The target is a PEGA domain protein from Thermaceae, and the binder is an antibody Fv, a heavy-chain variable domain paired with a light-chain one.

Target sequence: MLLGGLGLWWRGRAPDPARPTLYPVEFRLEPPGPRASVAVLEAPEGSQMPVGVELAEVPGVVVFDRPGVYRIRVRVPGRVPVESLIEVPSPGGVSIHLR

Starting design: VH: EVQLVQSGAEVKKPGESLKISCQAFGYDREFLQVEWIRQMPGQGLEWIGLIVDLMKVTNYNENFKGQATLSADKSSSTAYLQWSSLKASDTAMYFCARRSNSPEEQHALAYWGQGTMVTVSS VL: DVVMTQTPLSLPVTPGEPASISCTSGQSLLESDDDTYLHWYLQKPGQSPKLLIYKTSNRLSGVPDRFSGSGSGTDFTLKISRVEAEDVGVYFCSQRFETPLTFGQGTKLEIK

Computed backbone of the complex, before any changes:
């Protein structure tokens, strides 16, 4: 079912102006292998990101609602969490060095 | 500046379901992030969970998974707590609360609803 | 879950005297950072809890300076330098270091 509307629709994936801009950030872990959870510990003013709760698993993409500097916590089960400051947007992603 | 107004007290029988509301008013009402806390009579506070409408995130206390369901309606700036198959031990005051969007205070619950008393008895 | 333990659970106080409430967490609330995720709330009779102190020691705007918080790691204290009748209620510490958010059992402050 190839209607021209389908191709145009997916190529026009720019956010609708009436919808908030969202910022995907790729999280990588160093060394690779473990899976971890991420929580936001501090968000820029006006951000609706949940704070102090695990909101996503990494490695993977975490979506942020506002540009700015975030303090995040990455936890591999059974290990001491790692805290990091990240800046959003981060089109190249971020690498979190595990301890 | 932010006000959270909860629905009125309810009297229920065991096995019935509950749906209570928490409506946000004020400058920042489109910031629809709500946490739910219950307090059984004469006892401490238990966190039920959190909903963030914009991010489509819900997070539940493991103790209440399968019983509690959180939802929100952005158009009315209202969050809901649903509770399936109530027991007498679910008799409690149910609070909604919200964090500040100020970076310094973000982890604390700065705004609380007035509470909704739910009594479950035969 | 991070267990928060308060002492005492009941605290009768003569007006004008100091009061002190202890809160102990089952794990450190401070990692590689100066910030702590320990907060204090007061629930006056018939009311919702109200935030008093956030991040261990910061008074919320409008909270009298007779209230002070201190501590780090696992041991935290709320002090009232001179108790007034309006201070009656149940005091809760809480942590948001880990999910679920947890509260101490509460300390009921009463005028004796």
């Amino acid at each position: 079912m190839l209607l021209g509307g389908l191709g145009l629709w997916w190529r026009g994936r720019a956010p609708d102006p009436a919808r908030p801009t969202l910022y995907p950030v790729e999280f990588r872990l160093e060394p690779p292998g473990p899976r971890a959870s991420v929580a936001v510990l501090e968000a820029p003013e006006g951000s609706q990101m949940p704070v102090g709760v695990e909101l996503a698993e990494v490695p993977g993409v975490v979506v942020f609602d506002r540009p700015g500097v975030y303090r995040i916590r990455v936890r591999v089960p059974g290990r001491v969490p790692v805290e990091s400051l990240i800046e959003v947007p981060s089109p190249g992603g971020v690498s979190i060095h595990l301890r | 500046e932010v006000q959270l107004v909860q629905s009125g007290a309810e009297v229920k029988k065991p096995g019935e379901s509950l749906k209570i509301s928490c409506q946000a008013f004020g400058y920042d009402r489109e910031f629809l992030q709500v946490e739910w806390i219950r307090q059984m009579p004469g006892q401490g506070l238990e966190w039920i969970g959190l909903i963030v409408d914009l991010m489509k995130v819900t997070n539940y206390n493991e103790n209440f998974k399968g019983q509690a369901t959180l939802s929100a309606d952005k158009s009315s700036s209202t969050a809901y707590l649903q509770w399936s198959s109530l027991k007498a031990s679910d008799t409690a005051m149910y609070f909604c609360a919200r964090r500040s969007n100020s970076p310094e205070e973000q982890h604390a619950l700065a705004y609380w609803g007035q509470g909704t008393m739910v009594t479950v008895s035969s | 879950d991070v267990v928060m333990t308060q002492t005492p659970l009941s605290l009768p106080v003569t007006p004008g005297e100091p009061a002190s409430i202890s809160c102990t967490s089952g794990q450190s609330l401070l990692e590689s950072d100066d910030d702590t995720y320990l907060h204090w709330y007061l629930q006056k009779p018939g009311q919702s809890p109200k935030l008093l102190i956030y991040k261990t020691s910061n008074r919320l705007s409008g909270v009298p300076d007779r209230f002070s918080g201190s501590g780090s790691g696992t041991d935290f204290t709320l002090k009232i330098s001179r108790v007034e009748a309006e201070d009656v209620g149940v005091y809760f510490c809480s942590q948001r270091f880990e999910t679920p958010l947890t509260f101490g059992q509460g300390t009921k402050l009463e005028i004796k």

Residues are numbered sequentially along each chain shown. No lab measurement stands behind any of this: the structures are predicted, and each effect is called from how well a model rates the interface.

In the starting model, the heavy-chain covers the target's 43–54 loops. In CDR-H3, R99 hydrogen-bonds through its side chain to the backbone of target S47 and M49, while H107 does the same to target L41. In CDR-H2, V52 packs against target P50 and M55 against target M49, V63 and D65. The light-chain faces a more charged surface: D33 pairs with target R71 and E98 with target R75, while D35 lies near target E42, a like charge. This design is the first parent. Each mutant below is compared with the current parent, and replaces it only if it is a better predicted binder.

Mutant 1: light-chain D33R and T99D

What happens when light-chain D33 in CDR-L1 becomes arginine and T99 in CDR-L3 becomes aspartate? D33 forms a salt bridge with target R71; T99 only grazes target G52, V53 and E54.

Result: The predicted effect is negative, and the parent stays. R33 loses the salt bridge and makes only slight contact with target E83. D99 hydrogen-bonds to the backbone of target E54 but brings a negative charge close to that acidic residue. Unfavorable charge placement at either position may explain the loss; the pair cannot say which matters.

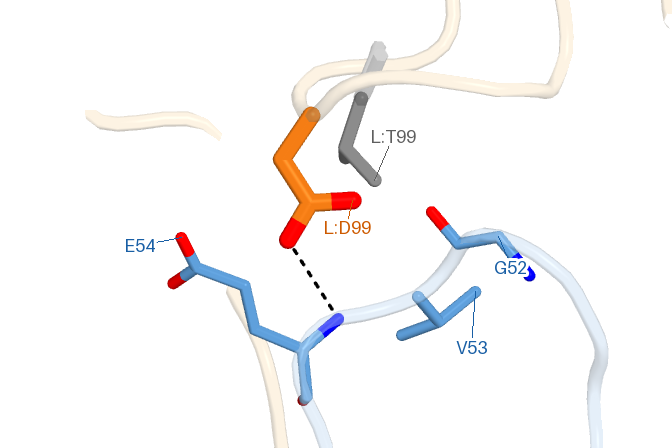
Light-chain T99D near target G52, V53 and E54, with the old side chain in gray, the new one in orange and the target's residues in blue. These views use one predicted model apiece and draw its polar contacts as dashes; the description keeps to bonds found in a majority of the models.

Mutant 2: heavy-chain R99N

Can a shorter, uncharged side chain do the work of heavy-chain R99 in CDR-H3, which hydrogen-bonds to the backbone of target S47 and M49?

Result: The modelled interface deteriorates sharply, so the parent is kept. The model no longer settles on a trustworthy placement for the mutant, so no new contacts can be read. Asparagine is polar but shorter, and probably cannot replace arginine's reach.

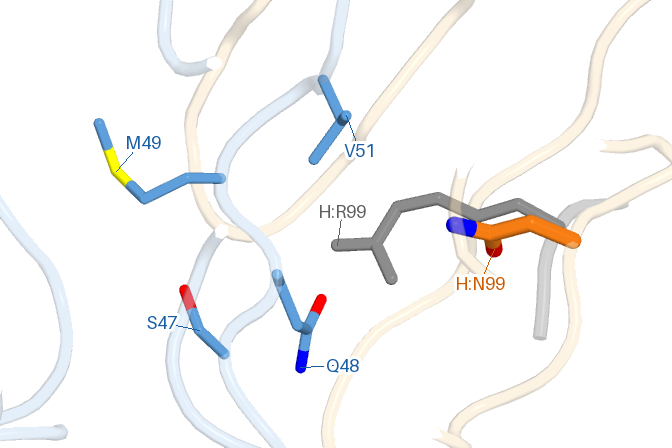
Heavy-chain R99N laid onto the earlier design's pose, with target S47, Q48, M49 and V51.

Mutant 3: heavy-chain V52S and H107Y

Here V52 in CDR-H2, packed on target P50, becomes serine, and H107 in CDR-H3, bonded to the backbone of target L41 and packed on L41 and V51, becomes tyrosine. Do the new side chains serve as well?

Result: Predicted affinity decreases, and neither mutation is carried forward. S52 still touches target P50, and Y107 keeps all the listed contacts of H107. Elsewhere, heavy-chain Q33 loses its hydrogen bond to the backbone of target Q48. Serine's smaller, more polar side chain may suit proline less well, but the two mutations are not separated.

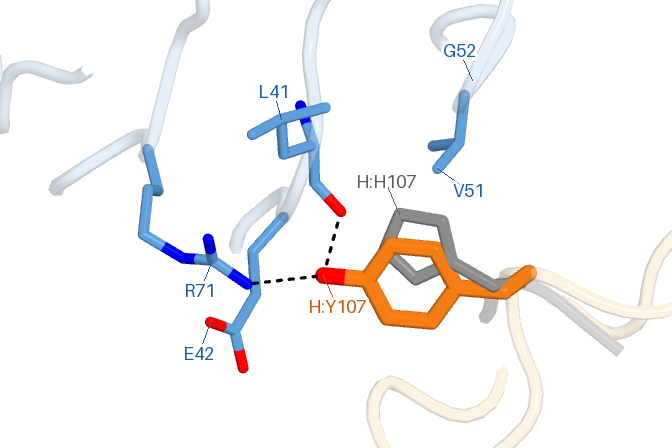
Heavy-chain H107Y with target L41, E42, V51, G52 and R71.

Mutant 4: light-chain R96Y

Light-chain R96, in CDR-L3, packs against target G52. Could an aromatic tyrosine take its place?

Result: This is a much poorer predicted binder, and the parent stands. No reliable placement emerges, so the contacts cannot explain the drop. Losing the positive charge or adding a rigid ring are both possible causes.

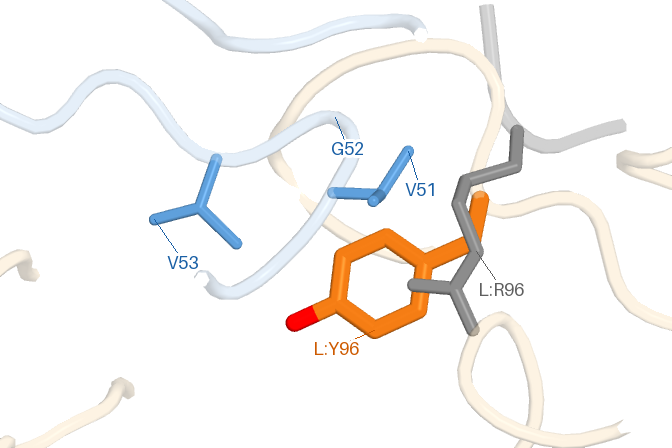
Light-chain R96Y with target V51, G52 and V53.

Mutant 5: heavy-chain L32P

L32 lies in CDR-H1 and has only slight contact with target Q48. Does proline change the picture?

Result: Predicted affinity is essentially unchanged, and the parent is retained. P32 touches target Q48 just as lightly. Nearby, heavy-chain F31 gives up its packing on Q48 while N101 gains contacts with target G46 and Q48. A position with so little contact probably has little to lose.

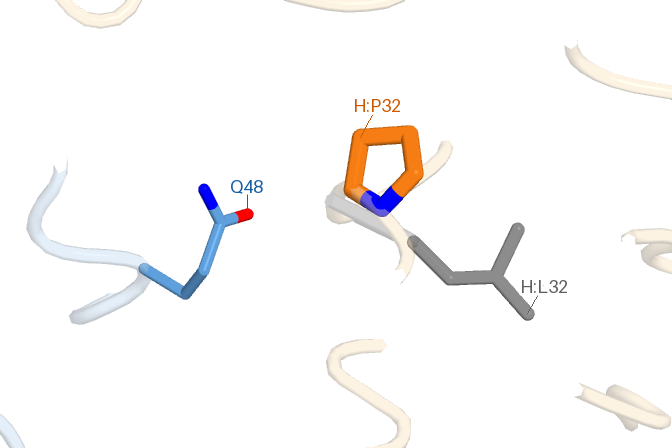
Heavy-chain L32P with target Q48.

Mutant 6: light-chain S32R and D33N

In CDR-L1, S32 grazes target E83 and D33 holds a salt bridge with target R71. What if they become arginine and asparagine?

Result: The predicted effect is neutral, so neither mutation is kept. R32 packs on target E83, its opposite in charge, but also sits near the like-charged R71. N33 has no steady contact with the target. A gain at one position may offset a loss at the other, though the pair cannot prove it.

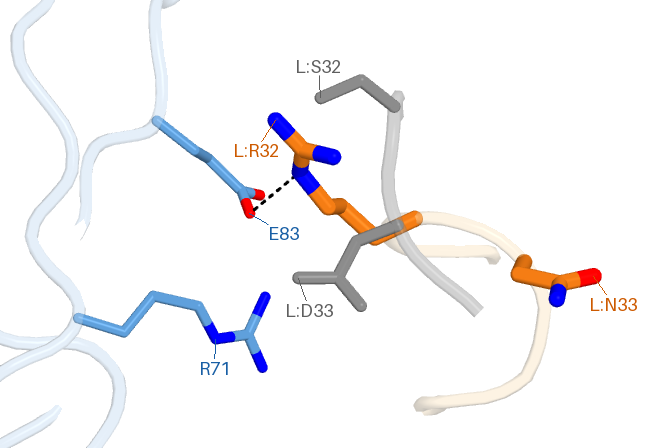
Light-chain S32R and D33N with target R71 and E83.

Mutant 7: heavy-chain P103R

Heavy-chain P103, in CDR-H3, packs on target E45, with E42 also in the neighborhood. How does arginine fare here?

Result: The modelled interface improves, and P103R joins the parent. R103 forms a salt bridge with target E42, and its backbone hydrogen-bonds to E45. Heavy-chain N101 also gains a backbone-to-backbone hydrogen bond with target G46. A positive charge plausibly suits this acidic patch better than proline.

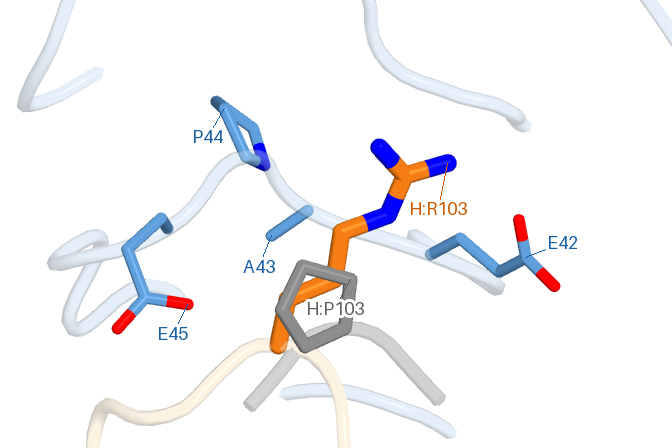
Heavy-chain P103R with target E42, A43, P44 and E45.

Mutant 8: heavy-chain R99N, in the new parent

With R103 in place, is R99N any different? R99 still bonds to the backbone of target S47 and M49, and now packs on Q48 and V51.

Result: It is again a poorer predicted binder, though the drop is less severe than before, and R99 stays. This time the mutant has a readable pose: N99 keeps a hydrogen bond to the backbone of target M49 but loses the one to S47 and the packing. The shorter side chain likely covers only part of arginine's role.

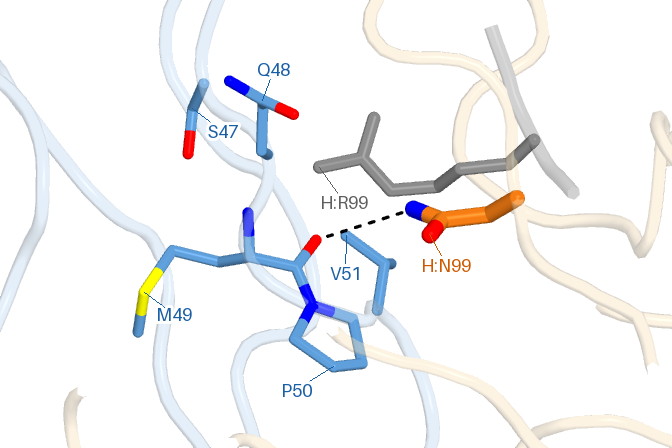
Heavy-chain R99N with target S47, Q48, M49, P50 and V51.

Mutant 9: heavy-chain N101F

N101, in CDR-H3, packs on target G46 and Q48 and shares a backbone-to-backbone hydrogen bond with G46. What does a large aromatic side chain do there?

Result: Predicted affinity increases, and N101F is carried forward with P103R. F101 keeps the same kinds of contact with the same target residues, while R99 loses its packing on Q48. The contact list alone does not explain the gain; the ring's larger nonpolar surface is a plausible reason.

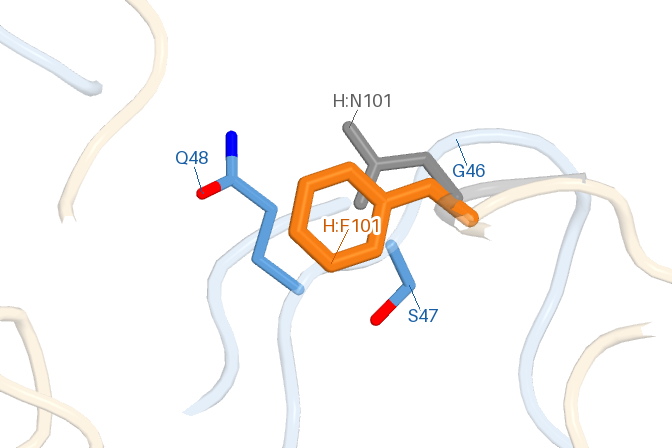
Heavy-chain N101F with target G46, S47 and Q48.

Mutant 10: heavy-chain M55F

Heavy-chain M55, in CDR-H2, packs on target M49 and V63. Would phenylalanine fill this spot better?

Result: The predicted effect is negative, and M55 remains. F55 packs on target M49, P50 and D65 but loses V63, and heavy-chain W47 loses its contact with target V53. The bulkier, stiffer ring probably fits less well than flexible methionine.

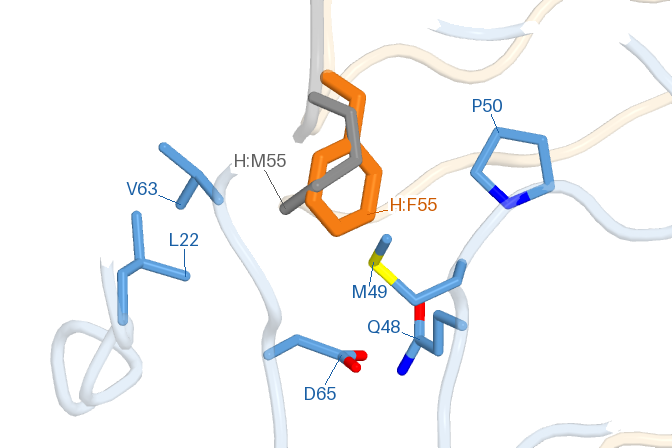
Heavy-chain M55F with target L22, Q48, M49, P50, V63 and D65.

Mutant 11: heavy-chain S102T and light-chain E31D

S102, in CDR-H3, grazes target E45; E31, in CDR-L1, grazes target E83. What do these two conservative mutations do together?

Result: This is a better predicted binder, and both mutations enter the parent. T102 still only grazes target E45. D31 packs on target R71 and forms a salt bridge with it, despite lying near the like-charged E42 and E83, and light-chain S32 gains a hydrogen bond to R71. The new charge pairing is a plausible source of the gain, but the mutations are never tested apart.

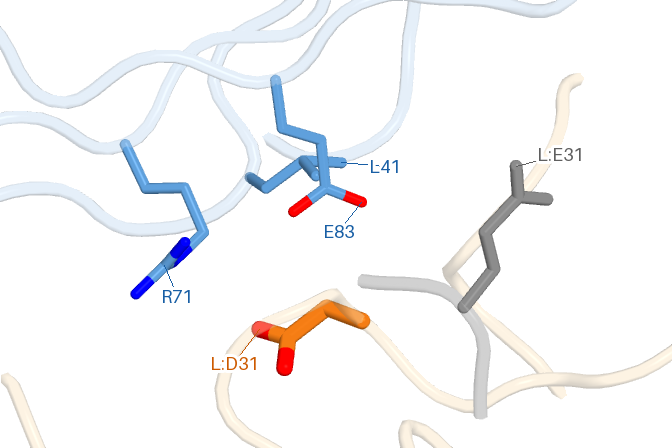
Light-chain E31D with target L41, R71 and E83, the old binder laid onto the new pose.

Mutant 12: heavy-chain R99F

R99 bonds to the backbone of target S47 and M49 and packs on V51. Can an aromatic ring replace it?

Result: The modelled interface deteriorates severely, and the parent is unchanged. No dependable placement is found. Phenylalanine's side chain cannot form arginine's hydrogen bonds, which is a likely reason.

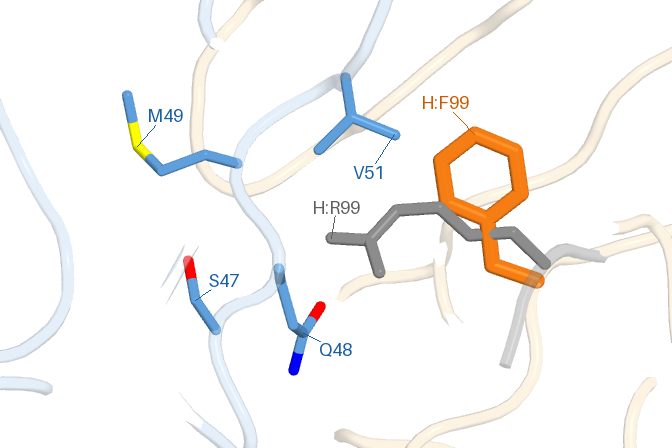
Heavy-chain R99F laid onto the earlier design's pose, with target S47, Q48, M49 and V51.

Mutant 13: heavy-chain H107M

H107 hydrogen-bonds to the backbone of target L41 and packs on L41 and E42. Is methionine's nonpolar side chain enough?

Result: Predicted affinity decreases greatly, and H107 stays. M107 packs on target L41, V51 and G52, but the hydrogen bond is gone, as is the one between light-chain S32 and target R71. Packing alone seems unable to make up for the lost polar contact.

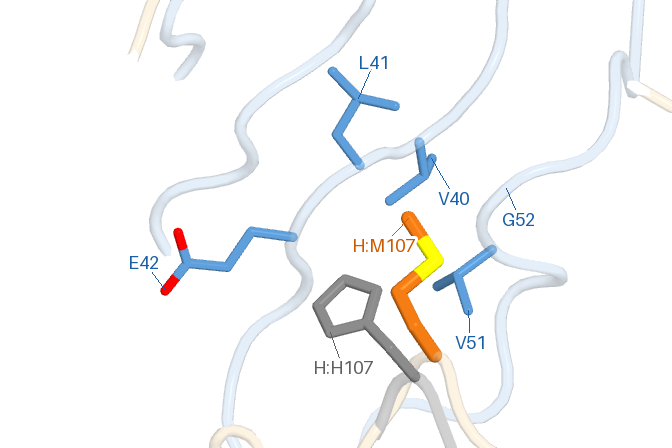
Heavy-chain H107M with target V40, L41, E42, V51 and G52.

Mutant 14: heavy-chain F101P

F101 packs on target G46 and Q48 and bonds backbone to backbone with G46. What does proline preserve?

Result: It is a poorer predicted binder, so F101 is retained. P101 keeps the backbone hydrogen bond and the packing on target G46 but loses Q48. Its smaller side chain probably covers less of the loop.

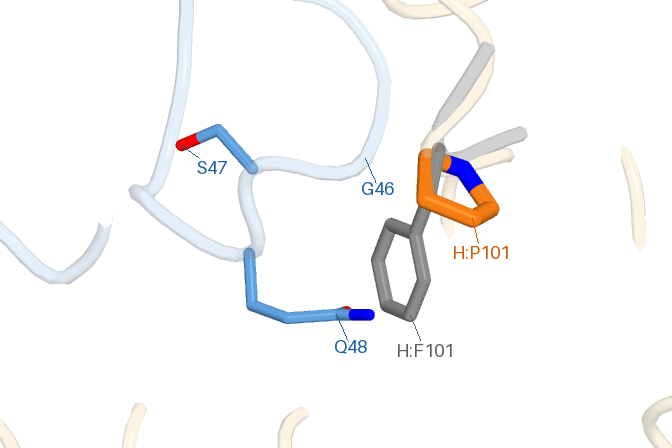
Heavy-chain F101P with target G46, S47 and Q48.

Mutant 15: heavy-chain L50K

Heavy-chain L50, in CDR-H2, packs on target V53. Can this position accept a long, charged side chain?

Result: The predicted effect is strongly negative, and L50 stays. K50 packs on target P50 instead of V53, and M55 loses V63. R103 regains a salt bridge with target E42, yet the mutant still falls well short. A charge is probably a poor match for a nonpolar neighbor such as valine.

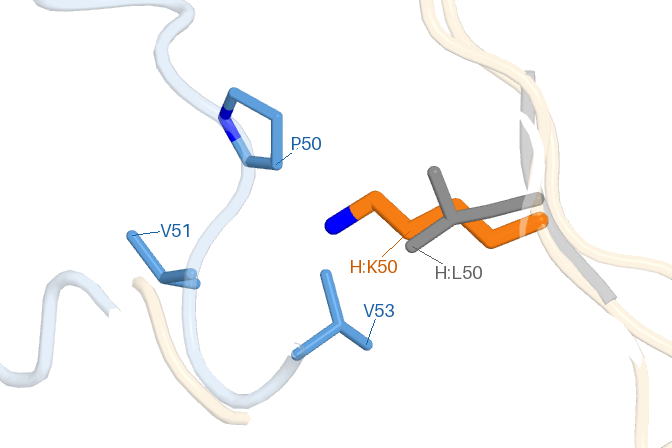
Heavy-chain L50K with target P50, V51 and V53.

Mutant 16: light-chain T99A

T99 grazes target G52, V53 and E54. Does trimming it to alanine matter?

Result: There is no real change in predicted affinity, and the parent is kept. A99 packs on target V53 and gains a backbone-to-backbone hydrogen bond with G52, while light-chain R96 loses its hydrogen bond to the backbone of V51. These shifts may cancel out.

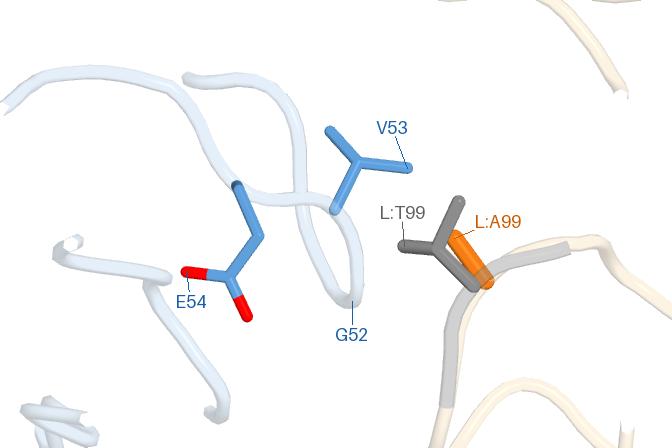
Light-chain T99A with target G52, V53 and E54.

The best design

The overall best is the parent left after mutant 11. It carries heavy-chain N101F, S102T and P103R and light-chain E31D, and is a far better predicted binder than the starting design.

Final design: VH: EVQLVQSGAEVKKPGESLKISCQAFGYDREFLQVEWIRQMPGQGLEWIGLIVDLMKVTNYNENFKGQATLSADKSSSTAYLQWSSLKASDTAMYFCARRSFTREEQHALAYWGQGTMVTVSS VL: DVVMTQTPLSLPVTPGEPASISCTSGQSLLDSDDDTYLHWYLQKPGQSPKLLIYKTSNRLSGVPDRFSGSGSGTDFTLKISRVEAEDVGVYFCSQRFETPLTFGQGTKLEIK

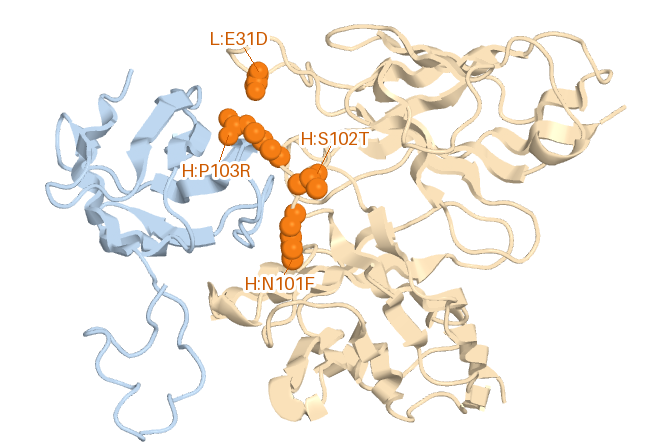
The whole final complex, with the target in pale blue, the binder in pale orange and the side chains that differ from the start as orange spheres.

What this target wants from a binder

The predictions favor a heavy-chain that grips the target's 45–51 loop with specific side chains. At position 99 they favor arginine, which reaches the backbone of target S47 and M49; asparagine and phenylalanine both lose. At 107, a side chain that can hydrogen-bond to the backbone of target L41 looks important: methionine costs a great deal, while tyrosine is tested only alongside V52S. At 101, a large aromatic is favored over asparagine or proline.

Near target V53 and V63, nonpolar side chains are favored: leucine at heavy-chain 50, not lysine, and flexible methionine at 55, not phenylalanine. At 103, arginine is favored over proline beside target E42 and E45, though its salt bridge with E42 is absent from the final model, so the reason remains tentative.

On the light-chain, R96 is worth keeping, since tyrosine is much worse. Acidic residues in CDR-L1 can pair with target R71. D31 does so in the final design, but its benefit is not separated from that of S102T. The D33 salt bridge looks less essential, because D33N is tolerated alongside S32R. Light-chain T99 and heavy-chain L32 make little contact, and T99A and L32P are neutral.

What to avoid is a charge against the nonpolar patch, a short or nonpolar replacement for R99, and, more tentatively, an added negative charge near target E54.